User: The target is an archaeal UMP kinase: MKNNTVVYAVGGSVVQENLDQLQELTSALQSNRQVVVVTGAGDLNRYQAASSGNKGEKDLIGIKATRLHAQTVLTEMDETYGKIPETPEEIKEAASTGQNIVMGGLVPGYSTDAVAATVAELLDAKLYIATTVDGIYTDDPQSNQEAEKLDKINISRLINMVSGKNKPGKYSVIDESAARIIQRSKIQTLVFKAETENISSPEESSHTRIEFTEEE
The starting binder is a nanobody, numbered sequentially along its chain: QVQLQESGGGLVQAGGSLRLSCAASGTTIRNNNSGWYRQAPGKEREFVATIFRTGRTNYADSVKGRFTISRDNAKNTVYLQMNSLKPEDTAVYYCAVFEKPYGPLGEGDDYWGQGTQVTVSS

A model of the two together, with the target as the first chain:
């Protein structure tokens, strides 16, 4: 495995918003590093929600939706492994070829961000979460005018923010499963707004960085 | 049927050079990504170099600056020029071609050669 591999979690709405300009998105994702792109379902989660199946069956629909977006990105991205990996073993095999990878979800119960964190852990990679907001805030900026963007956040604070035990209906940019995977492997993680300028240069974007200092 | 035939391996002293060749049939080097991989005894197969259908290349850090991947599309052949060889480069070297999937199910396969031994004596 290459130590300079990066994993992008790209929300499904980001793919959908760029359907008219897919080449711009895929050009921003490509670099001299090995890149893994994990796409989300976006608005296609409506199909999952409309199903009368149990939660696992609904998540299988969601996984297919994420893979539709992954296939769309894959066809427009150069220098990629040609198959969408569907298992951790397939991810490692594809990564071992030195090619870029595009993929969606893996198993029921995992969000796209949790899948991306799992992949970053598996490959010893950095994690870039490209979402609809420019970082993590102290509180929900939609309901609290005094909420401020955090340039950095300790993982312990992030876990408190995303767990359900303190405040029902809690504001969250990243779900608890993703945060705990990031925590256990100390995955170097940036959260930023998914604009092509930011995607091409996440370290130079307005973002939140997750930190692991023991002073948390 | 896709076939990949490696050649050019052998025994060489440290500091020496070898050039590996991978002649492909049943697939087209021009249209697909190709690469070289190696496996030392008791170790997992590791990435060495990739040449993409675009012509861009990528290298493992351990070989960067010493190895060069190239291709000749007219001969349907991929090469690995290995300079400044070290004993730790000793391994079986495999070429691979990764066909881009087409069709409604994303059809396309990975093809691997049988390997060629490279031995670098100290």
């Amino acid at each position: 495995m290459k130590n300079n591999t990066v994993v992008y979690a790209v929300g499904g709405s980001v793919v959908q918003e760029n359907l008219d300009q897919l080449q711009e998105l895929t050009s921003a994702l490509q670099s001299n590093r090995q890149v893994v792109v994990v796409t989300g379902a976006g608005d296609l989660n409506r199909y999952q929600a409309a199903s009368s199946g149990n939660k696992g069956e609904k998540d299988l629909i969601g996984i297919k939706a994420t893979r539709l977006h992954a296939q769309t990105v894959l066809t427009e991205m150069d220098e990629t492994y040609g198959k969408i990996p569907e298992t951790p073993e397939e991810i490692k095999e594809a990564a071992s070829t030195g090619q870029n990878i595009v993929m969606g979800g893996l198993v029921p119960g995992y969000s796209t961000d949790a899948v991306a964190a799992t992949v970053a852990e598996l490959l010893d990679a950095k994690l870039y979460i490209a979402t609809t907001v420019d970082g993590i805030y102290t509180d929900d900026p939609q309901s609290n005018q005094e909420a401020e963007k955090l340039d950095k956040i300790n993982i312990s604070r992030l876990i408190n923010m995303v767990s359900g035990k303190n405040k029902p209906g809690k504001y969250s940019v990243i779900d608890e499963s993703a945060a705990r995977i990031i925590q256990r492997s100390k995955i170097q993680t940036l959260v930023f707004k998914a604009e092509t300028e930011n995607i091409s240069s996440p370290e130079e974007s307005s973002h939140t960085r997750i930190e692991f200092t023991e002073e948390e | 049927q896709v076939q990949l035939q490696e050649s050019g391996g052998g025994l060489v002293q440290a500091g020496g050079s070898l050039r590996l060749s991978c002649a492909a049939s049943g697939t087209t080097i021009r249209n697909n990504n190709s690469g070289w991989y190696r496996q030392a005894p008791g170790k997992e197969r590791e990435f060495v170099a990739t040449i993409f259908r675009t012509g861009r290349t990528n290298y493992a850090d351990s070989v960067k600056g010493r190895f060069t991947i190239s291709r000749d599309n007219a001969k349907n052949t991929v090469y690995l020029q290995m300079n400044s060889l070290k004993p730790e480069d000793t391994a079986v070297y495999y070429c691979a071609v990764f066909e881009k999937p087409y069709g409604p199910l994303g059809e396309g396969d990975d093809y691997w050669g049988q390997g060629t031994q490279v031995t670098v004596s100290s």
All structures and binding effects here are computed predictions, with no experimental measurements behind them.

The first mutant is T50V in CDR2, where Thr50 hydrogen-bonds to the backbone of the target's Thr97. How does it compare with the starting design?

Expert: It is predicted to bind better and becomes the current lead. Val50 loses the hydrogen bond and only grazes the target's Thr97, Gly98 and Gln99. A similarly shaped nonpolar side chain may suit this spot, though the contacts don't explain the gain.

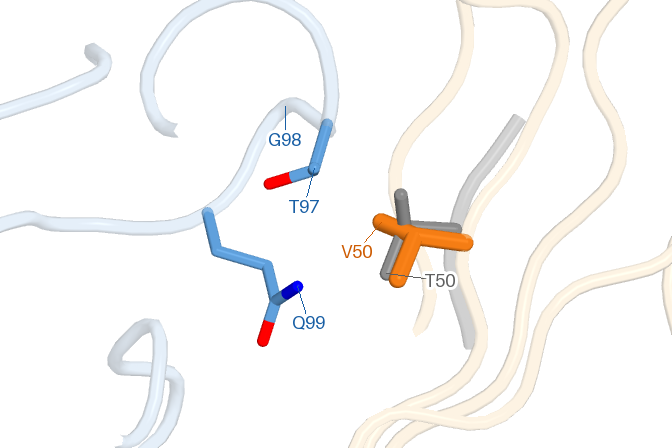
T50V beside target Thr97, Gly98 and Gln99, with the old side chain gray, the new one orange and the target's residues blue. These views use one predicted model apiece and draw its polar contacts as dashes; the text follows the consensus of the predictions, so the two can differ.

User: Arg56 in CDR2 packs and forms a salt bridge with the target's Glu79. In CDR3, Lys100 brushes target Leu74, and Tyr102 makes no lasting contact. What do R56N, K100R and Y102R do together?

Expert: They greatly strengthen predicted binding, and all three carry forward. Asn56 packs and hydrogen-bonds with Glu79, and the binder's Thr54 gains a hydrogen bond there too. Arg100 hydrogen-bonds to target Thr80 and the backbone of Leu74 and Thr80, while Arg102 has no stable partner. The binder's Asp109 loses a salt bridge to target Lys83. Arginine's ability to reach several backbone oxygens plausibly helps, but no change is isolated.

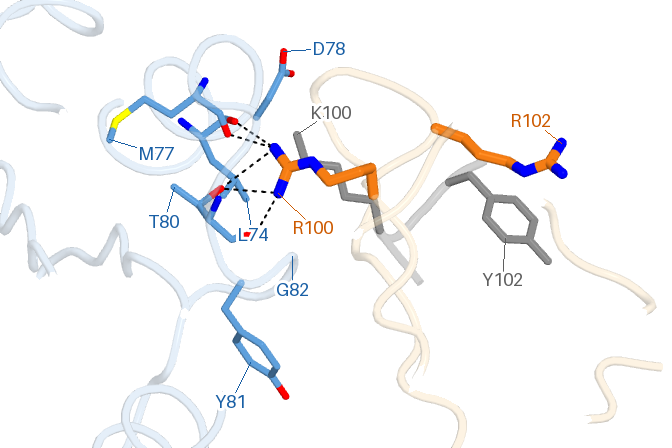
K100R and Y102R, with target Leu74, Asp78, Thr80 and neighbors.

User: Arg53 in CDR2 forms a salt bridge with target Asp78, Asn56 hydrogen-bonds to target Glu79, and Leu105 in CDR3 skims target Gln71. What is expected of R53Q, N56P and L105K?

Expert: Binding is likely much impaired relative to the current lead, which stays. No reliable pose emerges, so new contacts are unknown. Glutamine lacks arginine's charge and proline cannot donate a hydrogen bond, so the hold on that acidic pair may suffer.

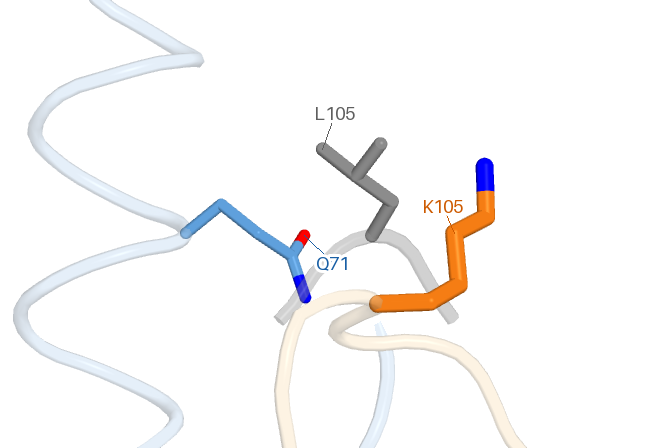
L105K overlaid on the earlier pose, near target Gln71.

User: Glu107 in CDR3 lightly touches the target's Gly82 and Lys83. Does E107Q strengthen binding?

Expert: Yes, in the predictions it does, and this mutant becomes the current lead. Gln107 packs against Lys83, and the binder's Pro101 now rests on target Leu74. Removing a negative charge beside a lysine might seem costly, but the glutamate forms no salt bridge there. A neutral side chain may let the loop settle closer.

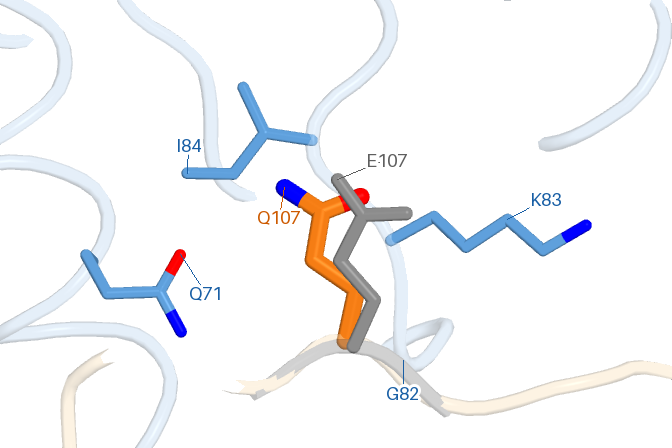
E107Q with target Gln71, Gly82, Lys83 and Ile84.

User: Asn58 in CDR2 has only glancing contact with target Asn32 and Gly98. Following N58Y, how does the binder compare with the current lead?

Expert: It is predicted to bind far worse, with no dependable pose, and the change is dropped. The ring may be too bulky, but asparagine's faint contacts don't explain so large a loss.

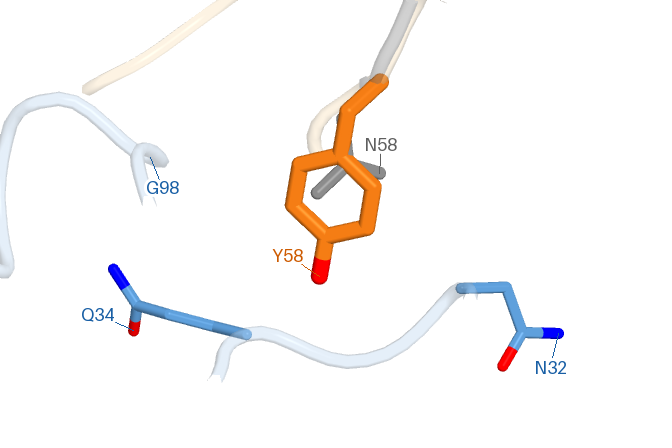
N58Y overlaid on the earlier pose, with target Asn32, Gln34 and Gly98.

User: Phe52 in CDR2 lies against the target's Glu79 and Gln99. What does F52M do to binding?

Expert: It sharply weakens computed binding, so Phe52 stays. The mutant cannot be placed with confidence. Methionine is hydrophobic but flexible, and probably cannot replace the flat face that a ring offers those side chains.

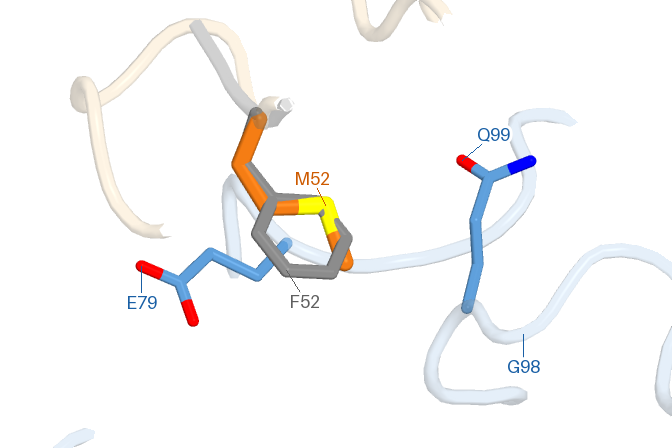
F52M overlaid on the earlier pose, with target Glu79, Gly98 and Gln99.

User: Back at the binder's Asn58, beside target Asn32 and Gly98, what is the expected outcome of N58D?

Expert: Binding is likely far poorer, the pose is uncertain, and the current lead stands. Aspartate is about asparagine's size, so bulk cannot account for both substitutions. The neutral amide itself may matter, although the contacts don't show how.

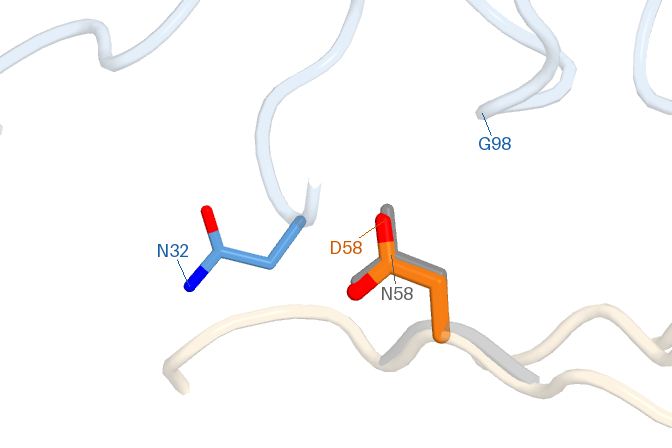
N58D overlaid on the earlier pose, with target Asn32 and Gly98.

User: Does F52I, replacing the ring that rests on target Glu79 and Gln99, strengthen binding?

Expert: No, predicted binding gets much weaker, no clear pose forms, and the change is discarded. With branched isoleucine faring like methionine, the position seems to need an aromatic shape beyond mere hydrophobicity.

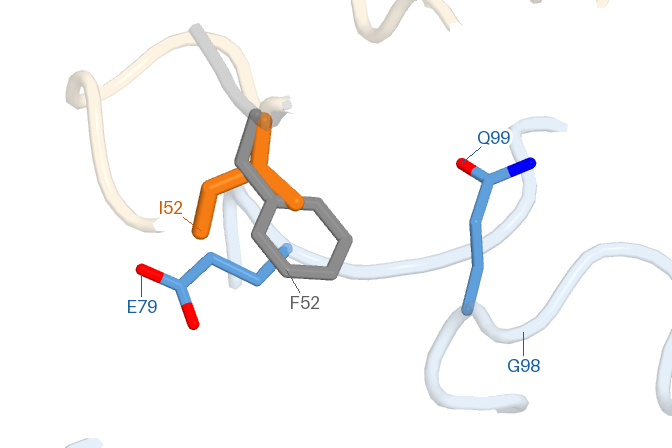
F52I overlaid on the earlier pose, with target Glu79, Gly98 and Gln99.

User: Thr54 in CDR2 packs on target Asp78 and Glu79, hydrogen-bonding to the latter. In CDR3, Phe98 contacts target Tyr81, Thr97 and Gln99, and Pro101 contacts target Leu74 and Gly82. How does a mutant with T54R, F98R and P101R compare?

Expert: It is modelled to bind far worse than the current lead and is set aside without a credible pose. Long, charged side chains may disrupt the close packing, even with acids nearby, but no single change can be blamed.

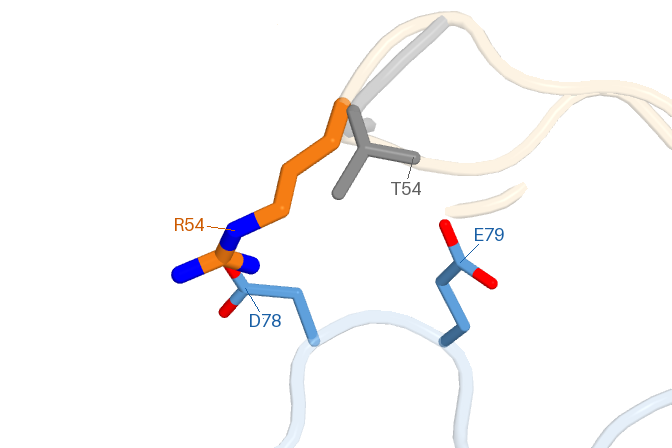
T54R overlaid on the earlier pose, with target Asp78 and Glu79.

User: Asn33 in CDR1 hydrogen-bonds to the target's Gln99 and the backbone of its Asp78 and Thr80. What does N33Q do?

Expert: It severely weakens predicted binding and leaves the pose unresolved, so Asn33 stays. Glutamine keeps the amide but adds a methylene, which suggests that these hydrogen bonds require asparagine's exact reach.

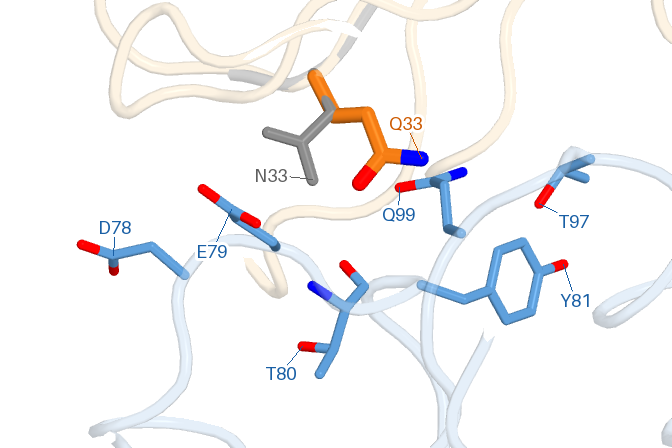
N33Q overlaid on the earlier pose, with target Asp78, Thr80, Gln99 and neighbors.

User: Gln107 in CDR3 sits against target Lys83. What is expected of Q107H?

Expert: Binding is likely comparable, and the current lead keeps Gln107. His107 also packs on Lys83, consistent with a site that accepts different polar, largely uncharged side chains.

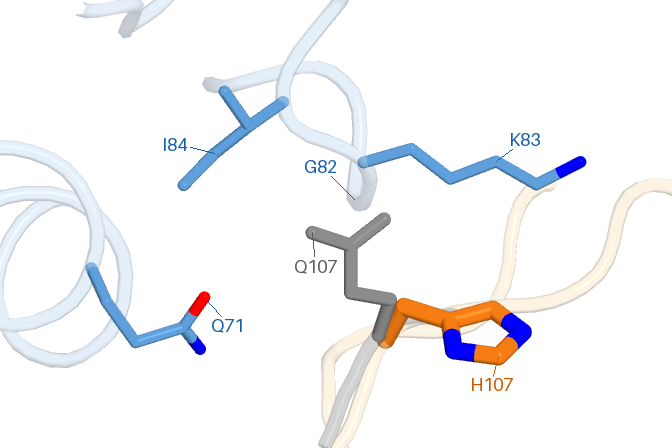
Q107H with target Gln71, Gly82, Lys83 and Ile84.

User: The binder's Asn33 bonds to target Asp78, Thr80 and Gln99, and its Phe98 packs on Tyr81, Thr97 and Gln99. Asp110 in CDR3 packs and hydrogen-bonds with target Tyr81 and pairs with Lys83, though close to the like-charged Glu93. Do N33D, F98I and D110N strengthen binding?

Expert: No, computed binding gets far weaker, with no trustworthy pose, and none is kept. Asp33 cannot donate side-chain hydrogen bonds as asparagine does, Ile98 lacks the ring, and Asn110 cannot form a salt bridge. Any of these could outweigh the relief of repulsion from Glu93.

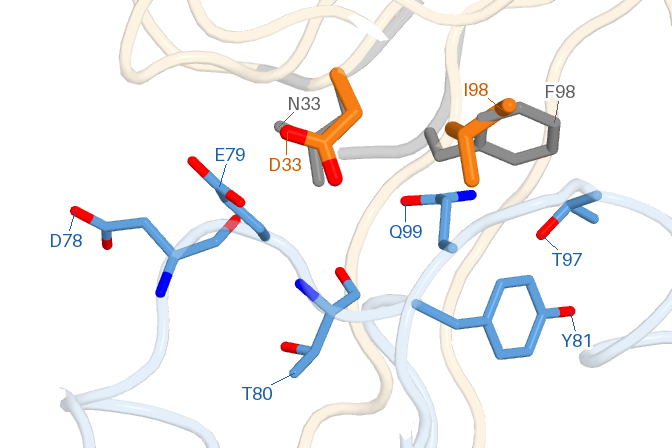
N33D and F98I overlaid on the earlier pose, with target Asp78, Thr80, Tyr81, Gln99 and neighbors.

User: The binder's Thr54 contacts target Asp78 and Glu79. In CDR3, Gly108 makes a backbone-to-backbone hydrogen bond with target Gly82, and Asp109 grazes target Lys83. Following T54R, G108F and D109V, how does the binder compare?

Expert: It is predicted to bind much worse, without a settled pose, so the current lead remains. Phenylalanine may hinder the close backbone approach that glycine allows. T54R features in another poor mutant too, but is never tested alone.

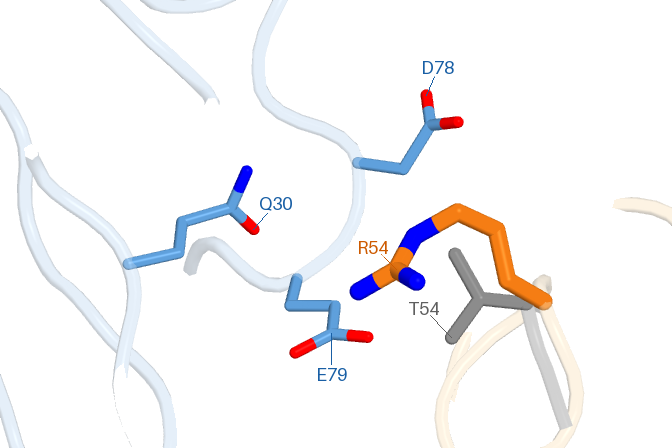
T54R overlaid on the earlier pose, with target Gln30, Asp78 and Glu79.

User: In the current lead, Arg100 hydrogen-bonds to target Thr80 and the backbone of Leu74, Met77 and Thr80, and packs on Asp78. Asn33 bonds to that same stretch and Gln99, while Asp109 just reaches target Lys83. What do N33L, R100N and D109N do?

Expert: They greatly weaken modelled binding, give no convincing pose and are not retained. Leucine's side chain cannot hydrogen-bond and asparagine is much shorter than arginine, so both holds on the target's backbone are probably lost.

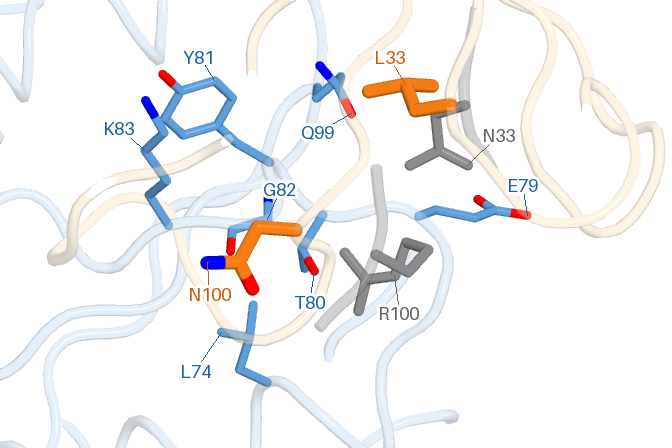
R100N and N33L overlaid on the earlier pose, with target Leu74, Thr80, Gln99 and neighbors.

User: Pro104 in CDR3 hydrogen-bonds through its backbone to target Gln71. The binder's Asn33 and Phe98 both meet target Gln99, along with the Asp78 to Tyr81 stretch. What is expected of N33R, F98Y and P104L?

Expert: Binding is likely far below that of the current lead, which stays, and the pose is again unclear. Arginine may overfill a site where even glutamine fares badly. The effects of the added hydroxyl and the lost proline rigidity cannot be separated from that.

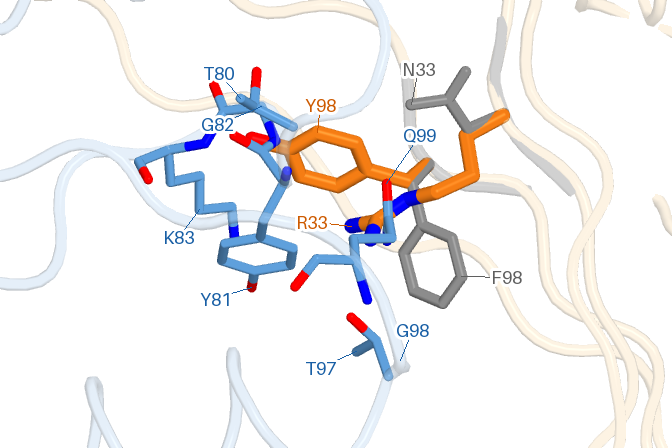
N33R and F98Y overlaid on the earlier pose, with target Thr80, Tyr81, Thr97, Gln99 and neighbors.

User: Which design is best overall, and what does this target want from a binder?

Expert: The best carries T50V, R56N, K100R, Y102R and E107Q. It has a confidently modelled interface and is predicted to bind far better than the start.

Its sequence is: QVQLQESGGGLVQAGGSLRLSCAASGTTIRNNNSGWYRQAPGKEREFVAVIFRTGNTNYADSVKGRFTISRDNAKNTVYLQMNSLKPEDTAVYYCAVFERPRGPLGQGDDYWGQGTQVTVSS

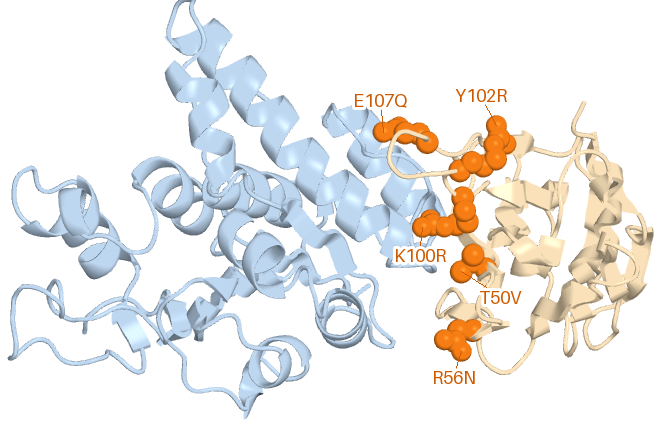
The final complex, with the target pale blue, the binder pale orange and side chains that differ from the start as orange spheres.

The predictions favor hydrogen-bond donors aimed at the target's backbone from Leu74 to Thr80, supplied by the binder's Asn33 and Arg100. Target Asp78 and Glu79 are met by a positive Arg53 and small, polar Thr54 and Asn56. Aromatic Phe52 and Phe98 flank target Gln99, while framework Tyr37 and Phe47 rest on target Thr97. In CDR3, Pro101 and Gly108 lie close to target Gly82, and Asp110 engages target Tyr81 and Lys83.

Single changes support valine at binder position 50, an aromatic ring at 52, asparagine at 33 and 58, and glutamine or histidine at 107. The other preferences rest on contacts or combined changes and are less certain. The predictions argue against lengthening Asn33, making Phe52 aliphatic, or treating Asn58 as freely replaceable because it makes so little contact.